# Side-chain swaps in a nanobody against ribosomal protein eL33

An aspartate sits in a loop of large ribosomal subunit protein eL33, placing a negative charge right beside a leucine and a valine on the neighbouring strands. This mixed surface was the target for a nanobody (VHH). All structures and binding outcomes here came from computed predictions of the interface, and none was tested by experiment.

Target sequence: MEAVISNFRSGRHNQVTNQMILLIDGIDKKEKTKDLMGKKVTWKSPKGKELRGEIIRAHGNKGAVRARFETGMPGQSIGTKVIIK

Starting nanobody: QVQLVESGGGMVQPGGSLRLSCAASGFTFSYYVDSWVRRAPGKGPEWVSYIFSRTGRRVYADSVKGRFTISRDNAKNTLYLQMNSLKPEDTALYYCARTDMSESPKYYWGQGTQVTVSS

A model of the two together, with the target as the first chain:
């Protein structure tokens, strides 16, 4: 399934660059996120490099989730697609 | 060729309203996310709002909730951002973007439209 990266966790100049907030189409409530915990996520850069992460918790009550990536994520990843397996 | 063209920016006093438009053309994929992103002077990009093509679900940054409304006219292939109760901190260059949610990792940006909120 696909998600869009909406922001870094903090959303401020002191960002946790390896943690990202994901928005998933059709998942609009926290209760719908239960089965997503622990799932693997992959971001593919424009040059084809893959960065991998994992969904670690719900973010808020409207179905957003927080993913922790193995490495810091570039700022241009915001607004782009990730794959959830 | 694919194209996104923003319009509707300008100068407005605090408390005022503006409506931004983003005309999309040339796109062939049907599963996408449209978004508004802004860049204030001296700051990095800040996402403002998303709208999903399939469900029409709208998502907003906390800083704009209750003041901004994203919408889309599918017949005109046009994205809108209605901005009410504008504040000086909303001053920024506003971009629309379209992200292909299919197999391709493609996303597209417009050139931006300036919004300035000052007395």
């Amino acid at each position: 399934m696909e998600a869009v990266i909406s922001n870094f966790r903090s959303g401020r100049h002191n960002q946790v660059t390896n943690q990202m907030i994901l928005l998933i189409d059709g998942i609009d409530k926290k209760e719908k996120t239960k089965d997503l915990m622990g799932k693997k996520v992959t971001w593919k850069s424009p040059k084809g490099k893959e960065l991998r992460g994992e969904i670690i918790r719900a973010h808020g009550n409207k179905g957003a989730v927080r993913a922790r990536f193995e490495t810091g994520m570039p700022g241009q990843s915001i607004g782009t697609k990730v794959i959830i397996k | 060729q694919v194209q996104l063209v923003e319009s509707g920016g300008g100068m407005v006093q605090p408390g005022g309203s503006l409506r931004l438009s983003c005309a999309a053309s040339g796109f062939t994929f049907s599963y996408y996310v449209d978004s508004w992103v802004r860049r204030a002077p001296g700051k990095g990009p800040e996402w403002v709002s998303y709208i999903f093509s399939r469900t029409g679900r709208r998502v907003y940054a906390d800083s704009v909730k209750g003041r901004f409304t994203i919408s889309r006219d599918n017949a005109k292939n046009t994205l809108y951002l209605q901005m009410n109760s504008l504040k000086p901190e909303d001053t920024a260059l506003y971009y629309c973007a379209r992200t292909d949610m299919s197999e391709s990792p493609k996303y597209y940006w417009g050139q931006g439209t300036q919004v300035t909120v000052s007395s």

Numbering runs sequentially along each chain, not by an antibody scheme. Initially, the binder's CDR2 loop covered that aspartate, Asp25, together with target Val4 and Leu23, while CDR3 lay along target Gly79 to Lys81. Each variant was built on and compared with the best design so far, called the parent sequence.

## 1. p.Val59Leu and p.Thr99Ile

Binder Val59 in CDR2 rested on target Leu23, while Thr99 in CDR3 hydrogen-bonded to the target's Gly79 backbone and touched Thr80. Relative to the parent sequence, predicted binding deteriorated.

No reliable pose emerged. Isoleucine lacks threonine's hydroxyl and leucine needs more room than valine, so either swap could have been responsible.

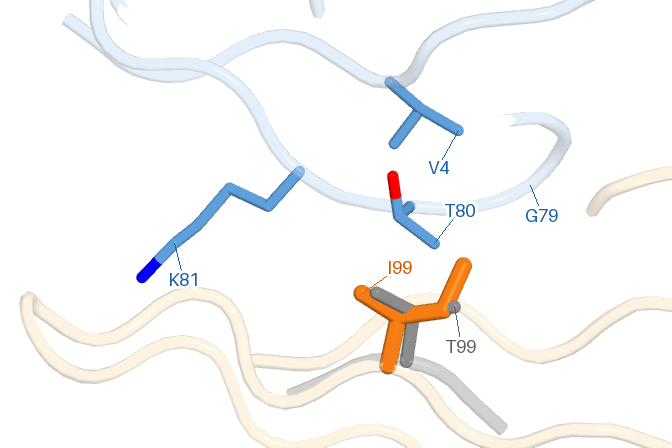
The p.Thr99Ile swap, with the old side chain gray, the new one orange, and target Val4, Gly79, Thr80 and Lys81 blue. These views use one predicted model apiece and draw its polar contacts as dashes; some don't hold up in repeat predictions, and the text doesn't count them.

## 2. p.Phe52Tyr and p.Asp100Lys

Binder Phe52 in CDR2 nestled against target Val4, Leu23, Ile24 and Asp25, whereas Asp100 in CDR3 only grazed target Lys81. The modelled variant was thought to be less able to bind.

Its placement was uncertain. An added hydroxyl may have suited the largely nonpolar patch poorly, or the new lysine may have repelled Lys81.

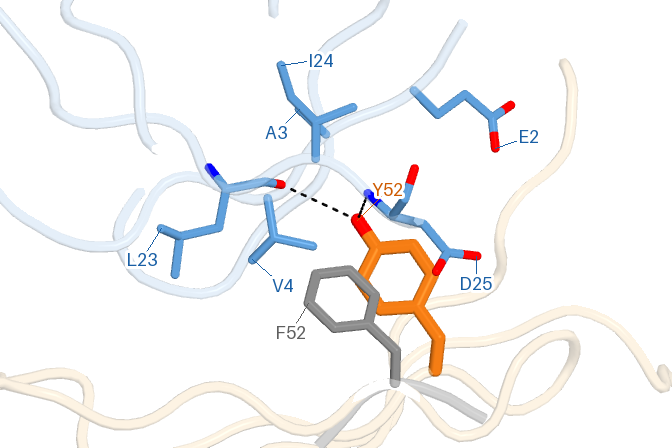
The p.Phe52Tyr swap beside target Val4, Leu23, Ile24 and Asp25.

## 3. p.Arg57Ala and p.Glu103Gly

Binder Arg57 in CDR2 hydrogen-bonded to the target backbone at Ile24, Ile27 and Lys62 and leaned on Asp28. In CDR3, the Glu103 backbone bonded to target Lys81. For this binder, the pair was predicted to be roughly binding-neutral, and it was not kept.

Ala57 merely brushed target Asp25, while Gly103 retained the backbone bond, which needs no side chain. Either arginine's bonds were worth little overall, or the swaps offset each other.

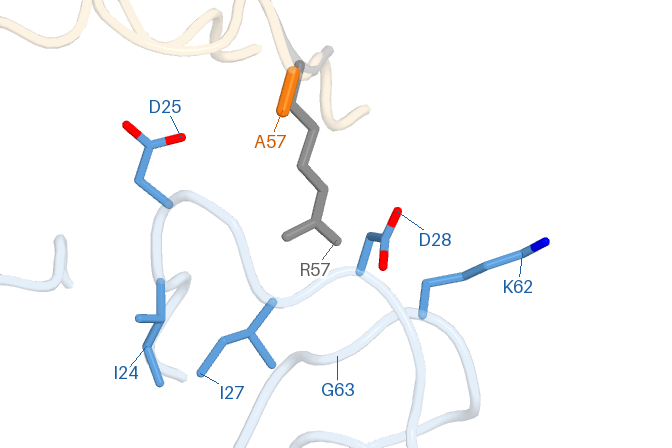
The p.Arg57Ala swap among target Ile24, Asp25, Ile27, Asp28 and Lys62.

## 4. p.Phe52Asp

This swap replaced the binder ring covering target Val4 and Leu23 to Asp25 with a short acid. Computed binding fell below that of the parent sequence.

There was no dependable pose to inspect. Aspartate probably left the nonpolar patch uncovered while bringing a like charge close to target Asp25.

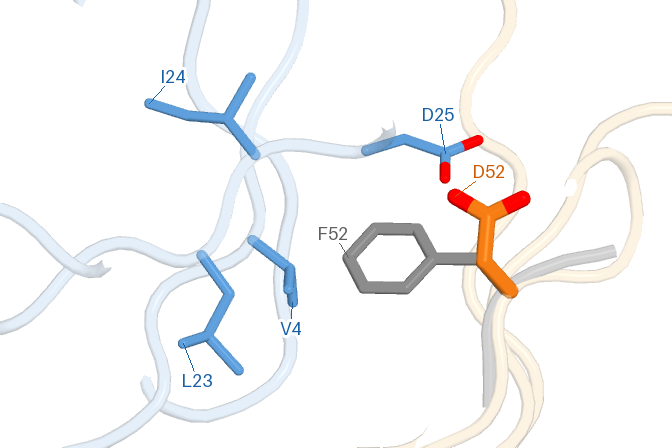
The p.Phe52Asp variant laid onto the earlier design's pose, with target Val4, Leu23, Ile24 and Asp25.

## 5. p.Glu103Gly and p.Tyr107His

In CDR3, Glu103 bonded through its backbone to target Lys81, and Tyr107 lay against target Thr80. The variant was expected to bind better and became the parent sequence.

Gly103 now only skimmed Lys81, while His107 touched both target Gly79 and Thr80. Glycine's flexibility may have let the loop settle differently, but neither swap could be credited alone.

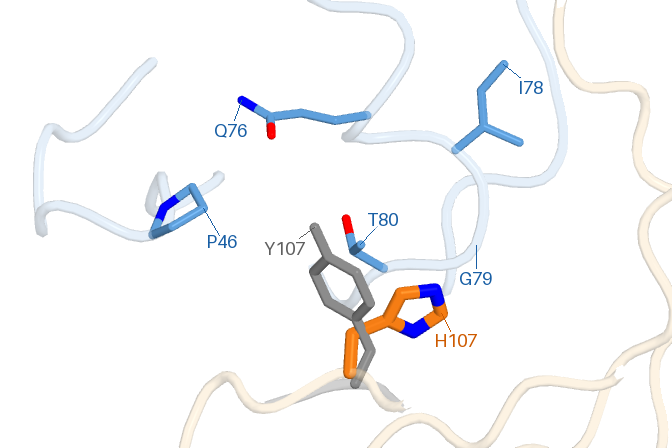
The p.Tyr107His swap near target Pro46, Ile78, Gly79 and Thr80.

## 6. p.Arg54Lys and p.Val59Leu

In CDR2, Arg54 scarcely reached target Asp25, and Val59 sat on target Leu23. Together, the swaps hindered predicted binding.

Both new residues kept those contacts. Elsewhere, binder Tyr50 gained a hydrogen bond to target Gly79, and binder Thr99 and Asp100 engaged target Lys81, but binder Arg57 lost its bond to target Ile24. Leucine may have nudged the interface, though the contacts did not clearly explain the decline.

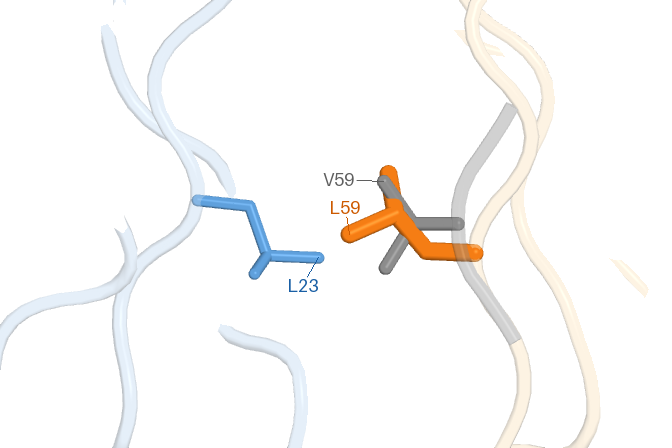
The p.Val59Leu swap next to target Leu23.

## 7. p.Thr55Gly and p.Thr99Ile

Binder Thr55 in CDR2 both hydrogen-bonded to and pressed against target Asp25. Binder Thr99 bonded to target Gly79 and touched Thr80. Relative to the parent sequence, modelled binding deteriorated sharply.

The complex could not be placed with confidence. Each swap removed a hydrogen-bonding hydroxyl, so both loops may have lost an anchor.

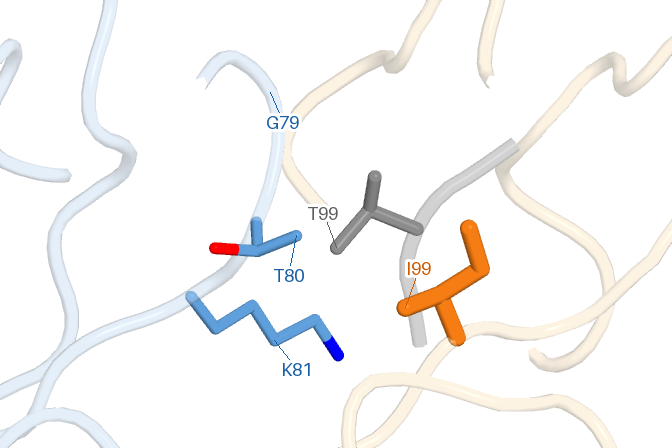
The p.Thr99Ile swap alongside target Gly79, Thr80 and Lys81.

## 8. p.Tyr50Trp

Binder Tyr50 in CDR2 contacted target Val4, Ser6, Leu23 and Gly79 and hydrogen-bonded to the Ile5 backbone. The swap was predicted to leave the nanobody better able to bind, and it was carried forward.

Trp50 touched only Ser6 and Leu23, while the binder's framework Trp47 traded target Ser6 and Asn7 for Gly79. The broader ring perhaps covered this surface more snugly, outweighing the lost hydrogen bonds.

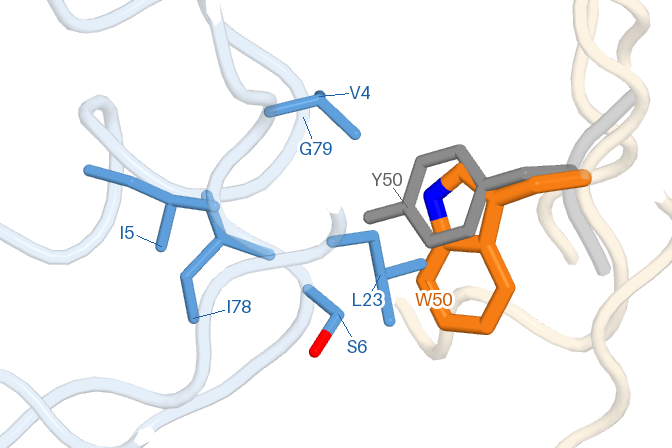
The p.Tyr50Trp swap with target Val4, Ile5, Ser6, Leu23 and Gly79.

## 9. p.Ser104Asp

Binder Ser104 in CDR3 made only glancing contact with target Lys81. The swap was computed to be about binding-neutral, so the parent sequence stood.

Asp104 lay at the fringe of target Lys44 and Lys81 without forming a salt bridge. Opposite charges probably offered little while loosely paired and surrounded by water.

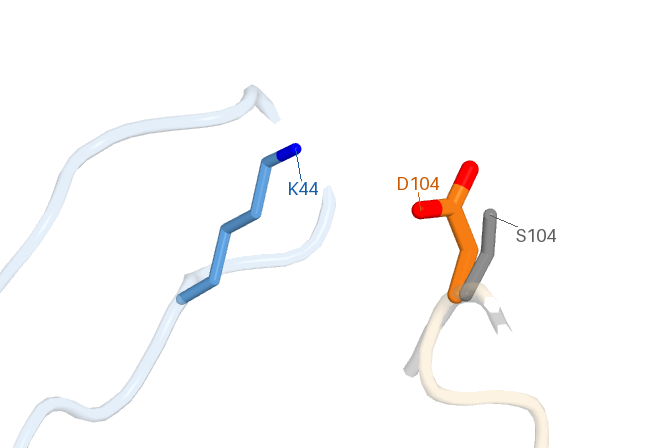
The p.Ser104Asp swap near target Lys44.

## 10. p.Tyr31Glu and p.Val59Thr

Binder Tyr31 in CDR1 leaned on target Asp25, and binder Val59 on target Leu23. Compared with the parent sequence, predicted binding worsened.

Glu31 made no lasting contact, Thr59 stayed on Leu23, and binder Arg54 gained a salt bridge to Asp25. Exchanging a ring for an acid near Asp25, or setting a hydroxyl against leucine, could have outweighed that gain.

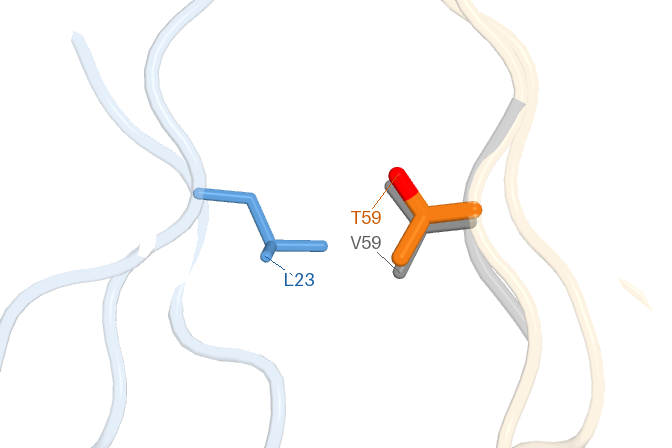
The p.Val59Thr swap beside target Leu23.

## 11. p.Phe52His and p.Thr55Lys

Binder Phe52 covered target Val4 and Leu23 to Asp25, and binder Thr55 hydrogen-bonded to Asp25. The modelled variant was thought to be far less able to bind.

No trustworthy pose was found. Histidine is smaller and more polar than phenylalanine, and lysine, despite its complementary charge, may have been too long to replace threonine's close contact.

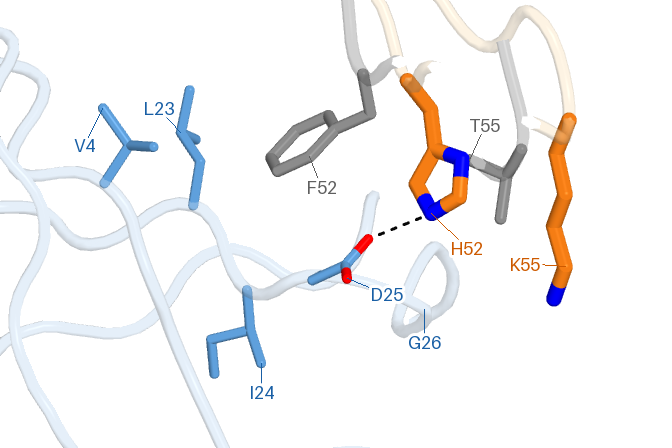
The p.Phe52His and p.Thr55Lys swaps with target Val4 and Leu23 to Gly26.

## 12. p.Thr55Gly

Here the binder's Thr55 side chain, which bonded to and rested on target Asp25, was removed on its own. For this binder, the swap greatly hindered predicted binding.

The pose was again unresolved. This swap sufficed for a large loss without p.Thr99Ile, probably by giving up the hold on Asp25 and perhaps by loosening CDR2.

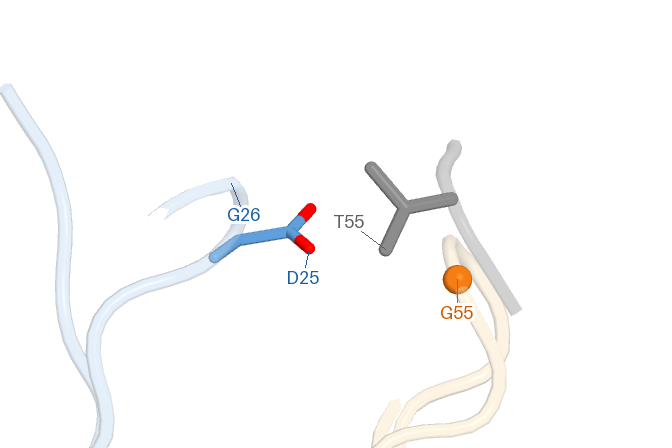
The p.Thr55Gly swap next to target Asp25 and Gly26.

## 13. p.Arg57Gln and p.Pro105Gly

Binder Arg57 bonded to the target backbone at Ile24, Ile27 and Lys62 and touched Asp28, while Pro105 in CDR3 met target Lys44. Computed binding improved, and both swaps entered the parent sequence.

Gln57 bonded to the target's Gly26 and Ile27 backbone and still touched Asp28. Gly105 lightly brushed target Thr80 and Lys81. The shorter amide may have matched the target loop better, or glycine may have relaxed CDR3.

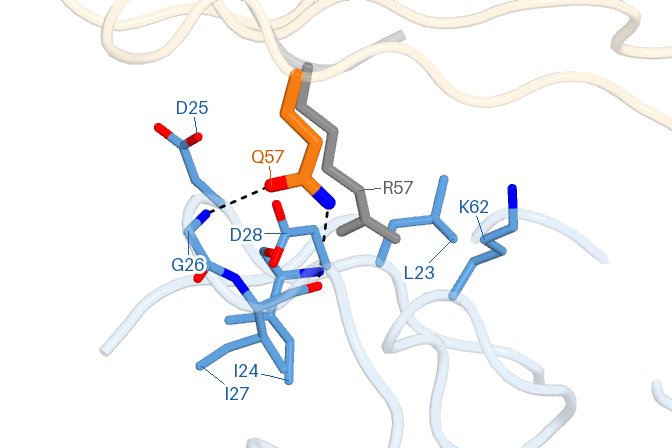
The p.Arg57Gln swap among target Leu23 to Asp28 and Lys62.

## 14. p.His107Tyr

Binder His107, lying over target Gly79 and Thr80, reverted to the starting tyrosine. The variant was expected to bind better and was adopted as the parent sequence.

Tyr107 kept both contacts, and binder Gly105 gained a backbone-to-backbone hydrogen bond with target Lys81. The larger ring may have seated the altered loop against the strand. Variant 5 therefore either owed its gain to Gly103 or favored histidine only in that earlier context.

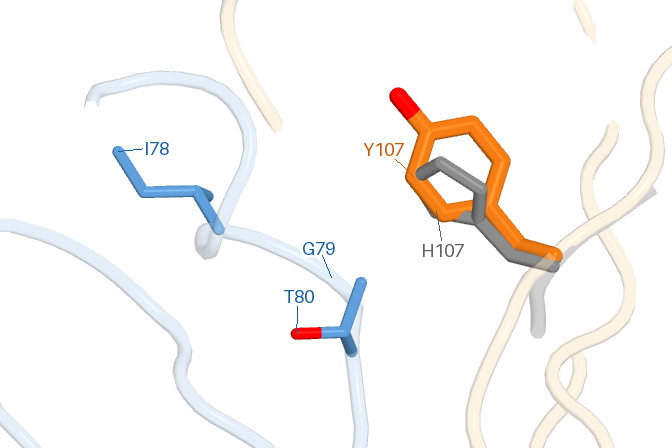
The p.His107Tyr swap alongside target Ile78, Gly79 and Thr80.

## 15. p.Thr55Val

This swap exchanged the hydroxyl of binder Thr55, hydrogen-bonded to target Asp25, for a methyl group. It severely hindered modelled binding.

Val55 still lay against Asp25 but could not make the bond. Because valine and threonine have nearly the same shape, the loss pointed to the hydroxyl as the important feature.

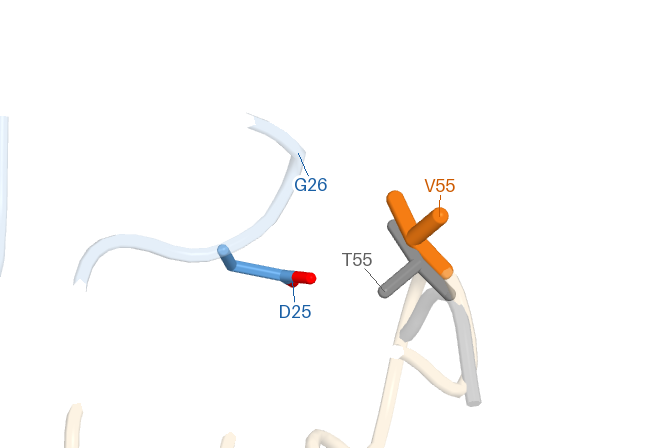
The p.Thr55Val swap beside target Asp25 and Gly26.

## 16. p.Trp50Tyr and p.Thr55Asn

Binder Trp50 rested on target Ser6 and Leu23, and binder Thr55 held target Asp25. Relative to the parent sequence, predicted binding deteriorated greatly.

Tyr50 touched target Val4, Ser6 and Leu23 and bonded to the Ser6 backbone. Asn55 bonded to Asp25 but no longer fitted against it. Binder Phe52 lost Val4, although binder Tyr31 reached target Glu2 and binder Arg54 paired with Asp25. A hydrogen bond alone may not have sufficed at position 55, but losing tryptophan probably cost something too.

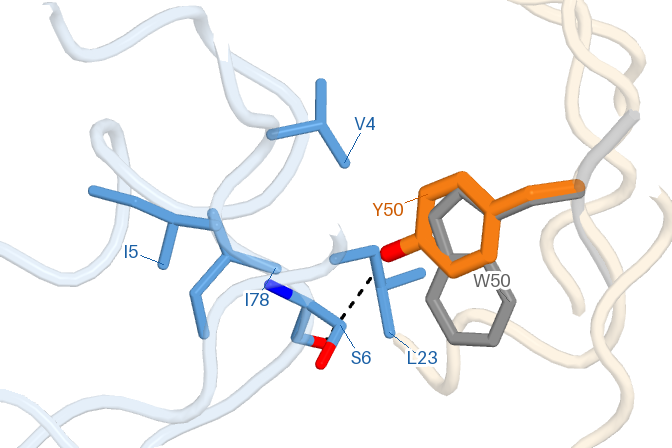
The p.Trp50Tyr swap with target Val4, Ile5, Ser6, Leu23 and Ile78.

## 17. p.Val59Ile and p.Tyr107Phe

Binder Val59 touched target Leu23, and binder Tyr107 spanned target Gly79 and Thr80. The variant was predicted to leave the nanobody less able to bind.

Ile59 stayed on Leu23, but Phe107 kept only Gly79, and binder Gly105 lost its bond to target Lys81. Tyrosine's hydroxyl may have helped position CDR3, though extra bulk at position 59 could also have contributed.

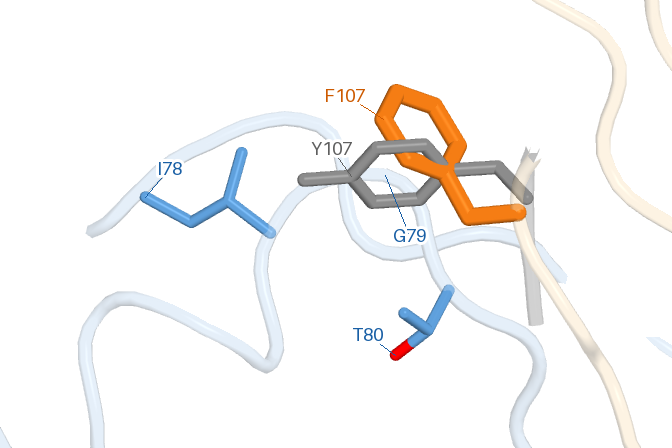
The p.Tyr107Phe swap near target Ile78, Gly79 and Thr80.

## What this target wants from a binder

The best design was variant 14, which carried p.Tyr50Trp, p.Arg57Gln, p.Glu103Gly and p.Pro105Gly. Its interface was modelled with confidence, and its predicted binding was far better than that of the start.

Final nanobody: QVQLVESGGGMVQPGGSLRLSCAASGFTFSYYVDSWVRRAPGKGPEWVSWIFSRTGQRVYADSVKGRFTISRDNAKNTLYLQMNSLKPEDTALYYCARTDMSGSGKYYWGQGTQVTVSS

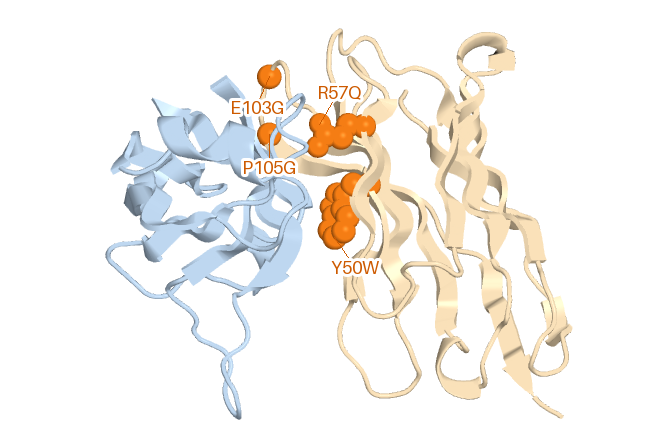
The whole final complex, with the target pale blue, the binder pale orange, and side chains that differ from the start as orange spheres.

The predictions most clearly favored threonine at binder position 55, offering target Asp25 both a hydroxyl and a close fit. They also favored large hydrophobic rings, with binder Phe52 over target Val4 and Leu23 and binder Trp50 over target Ser6 and Leu23. Support for binder Tyr31 at Asp25, compact Val59 at Leu23 and Gln57 along the target loop's backbone was less direct, coming only from paired swaps.

Along target Gly79 to Lys81, the preferred CDR3 combined a hydrogen-bonding Thr99, an aromatic Tyr107 and glycines at 103 and 105 that bonded through their backbones. Of these, only Tyr107 was tested alone.

The predictions argued against removing the hydroxyl at 55 or placing an acid at 52 and, more tentatively, against polar rings at 52, isoleucine at 99, and larger or polar residues at 59. Extra hydrogen bonds and nearby opposite charges did not by themselves ensure better predicted binding.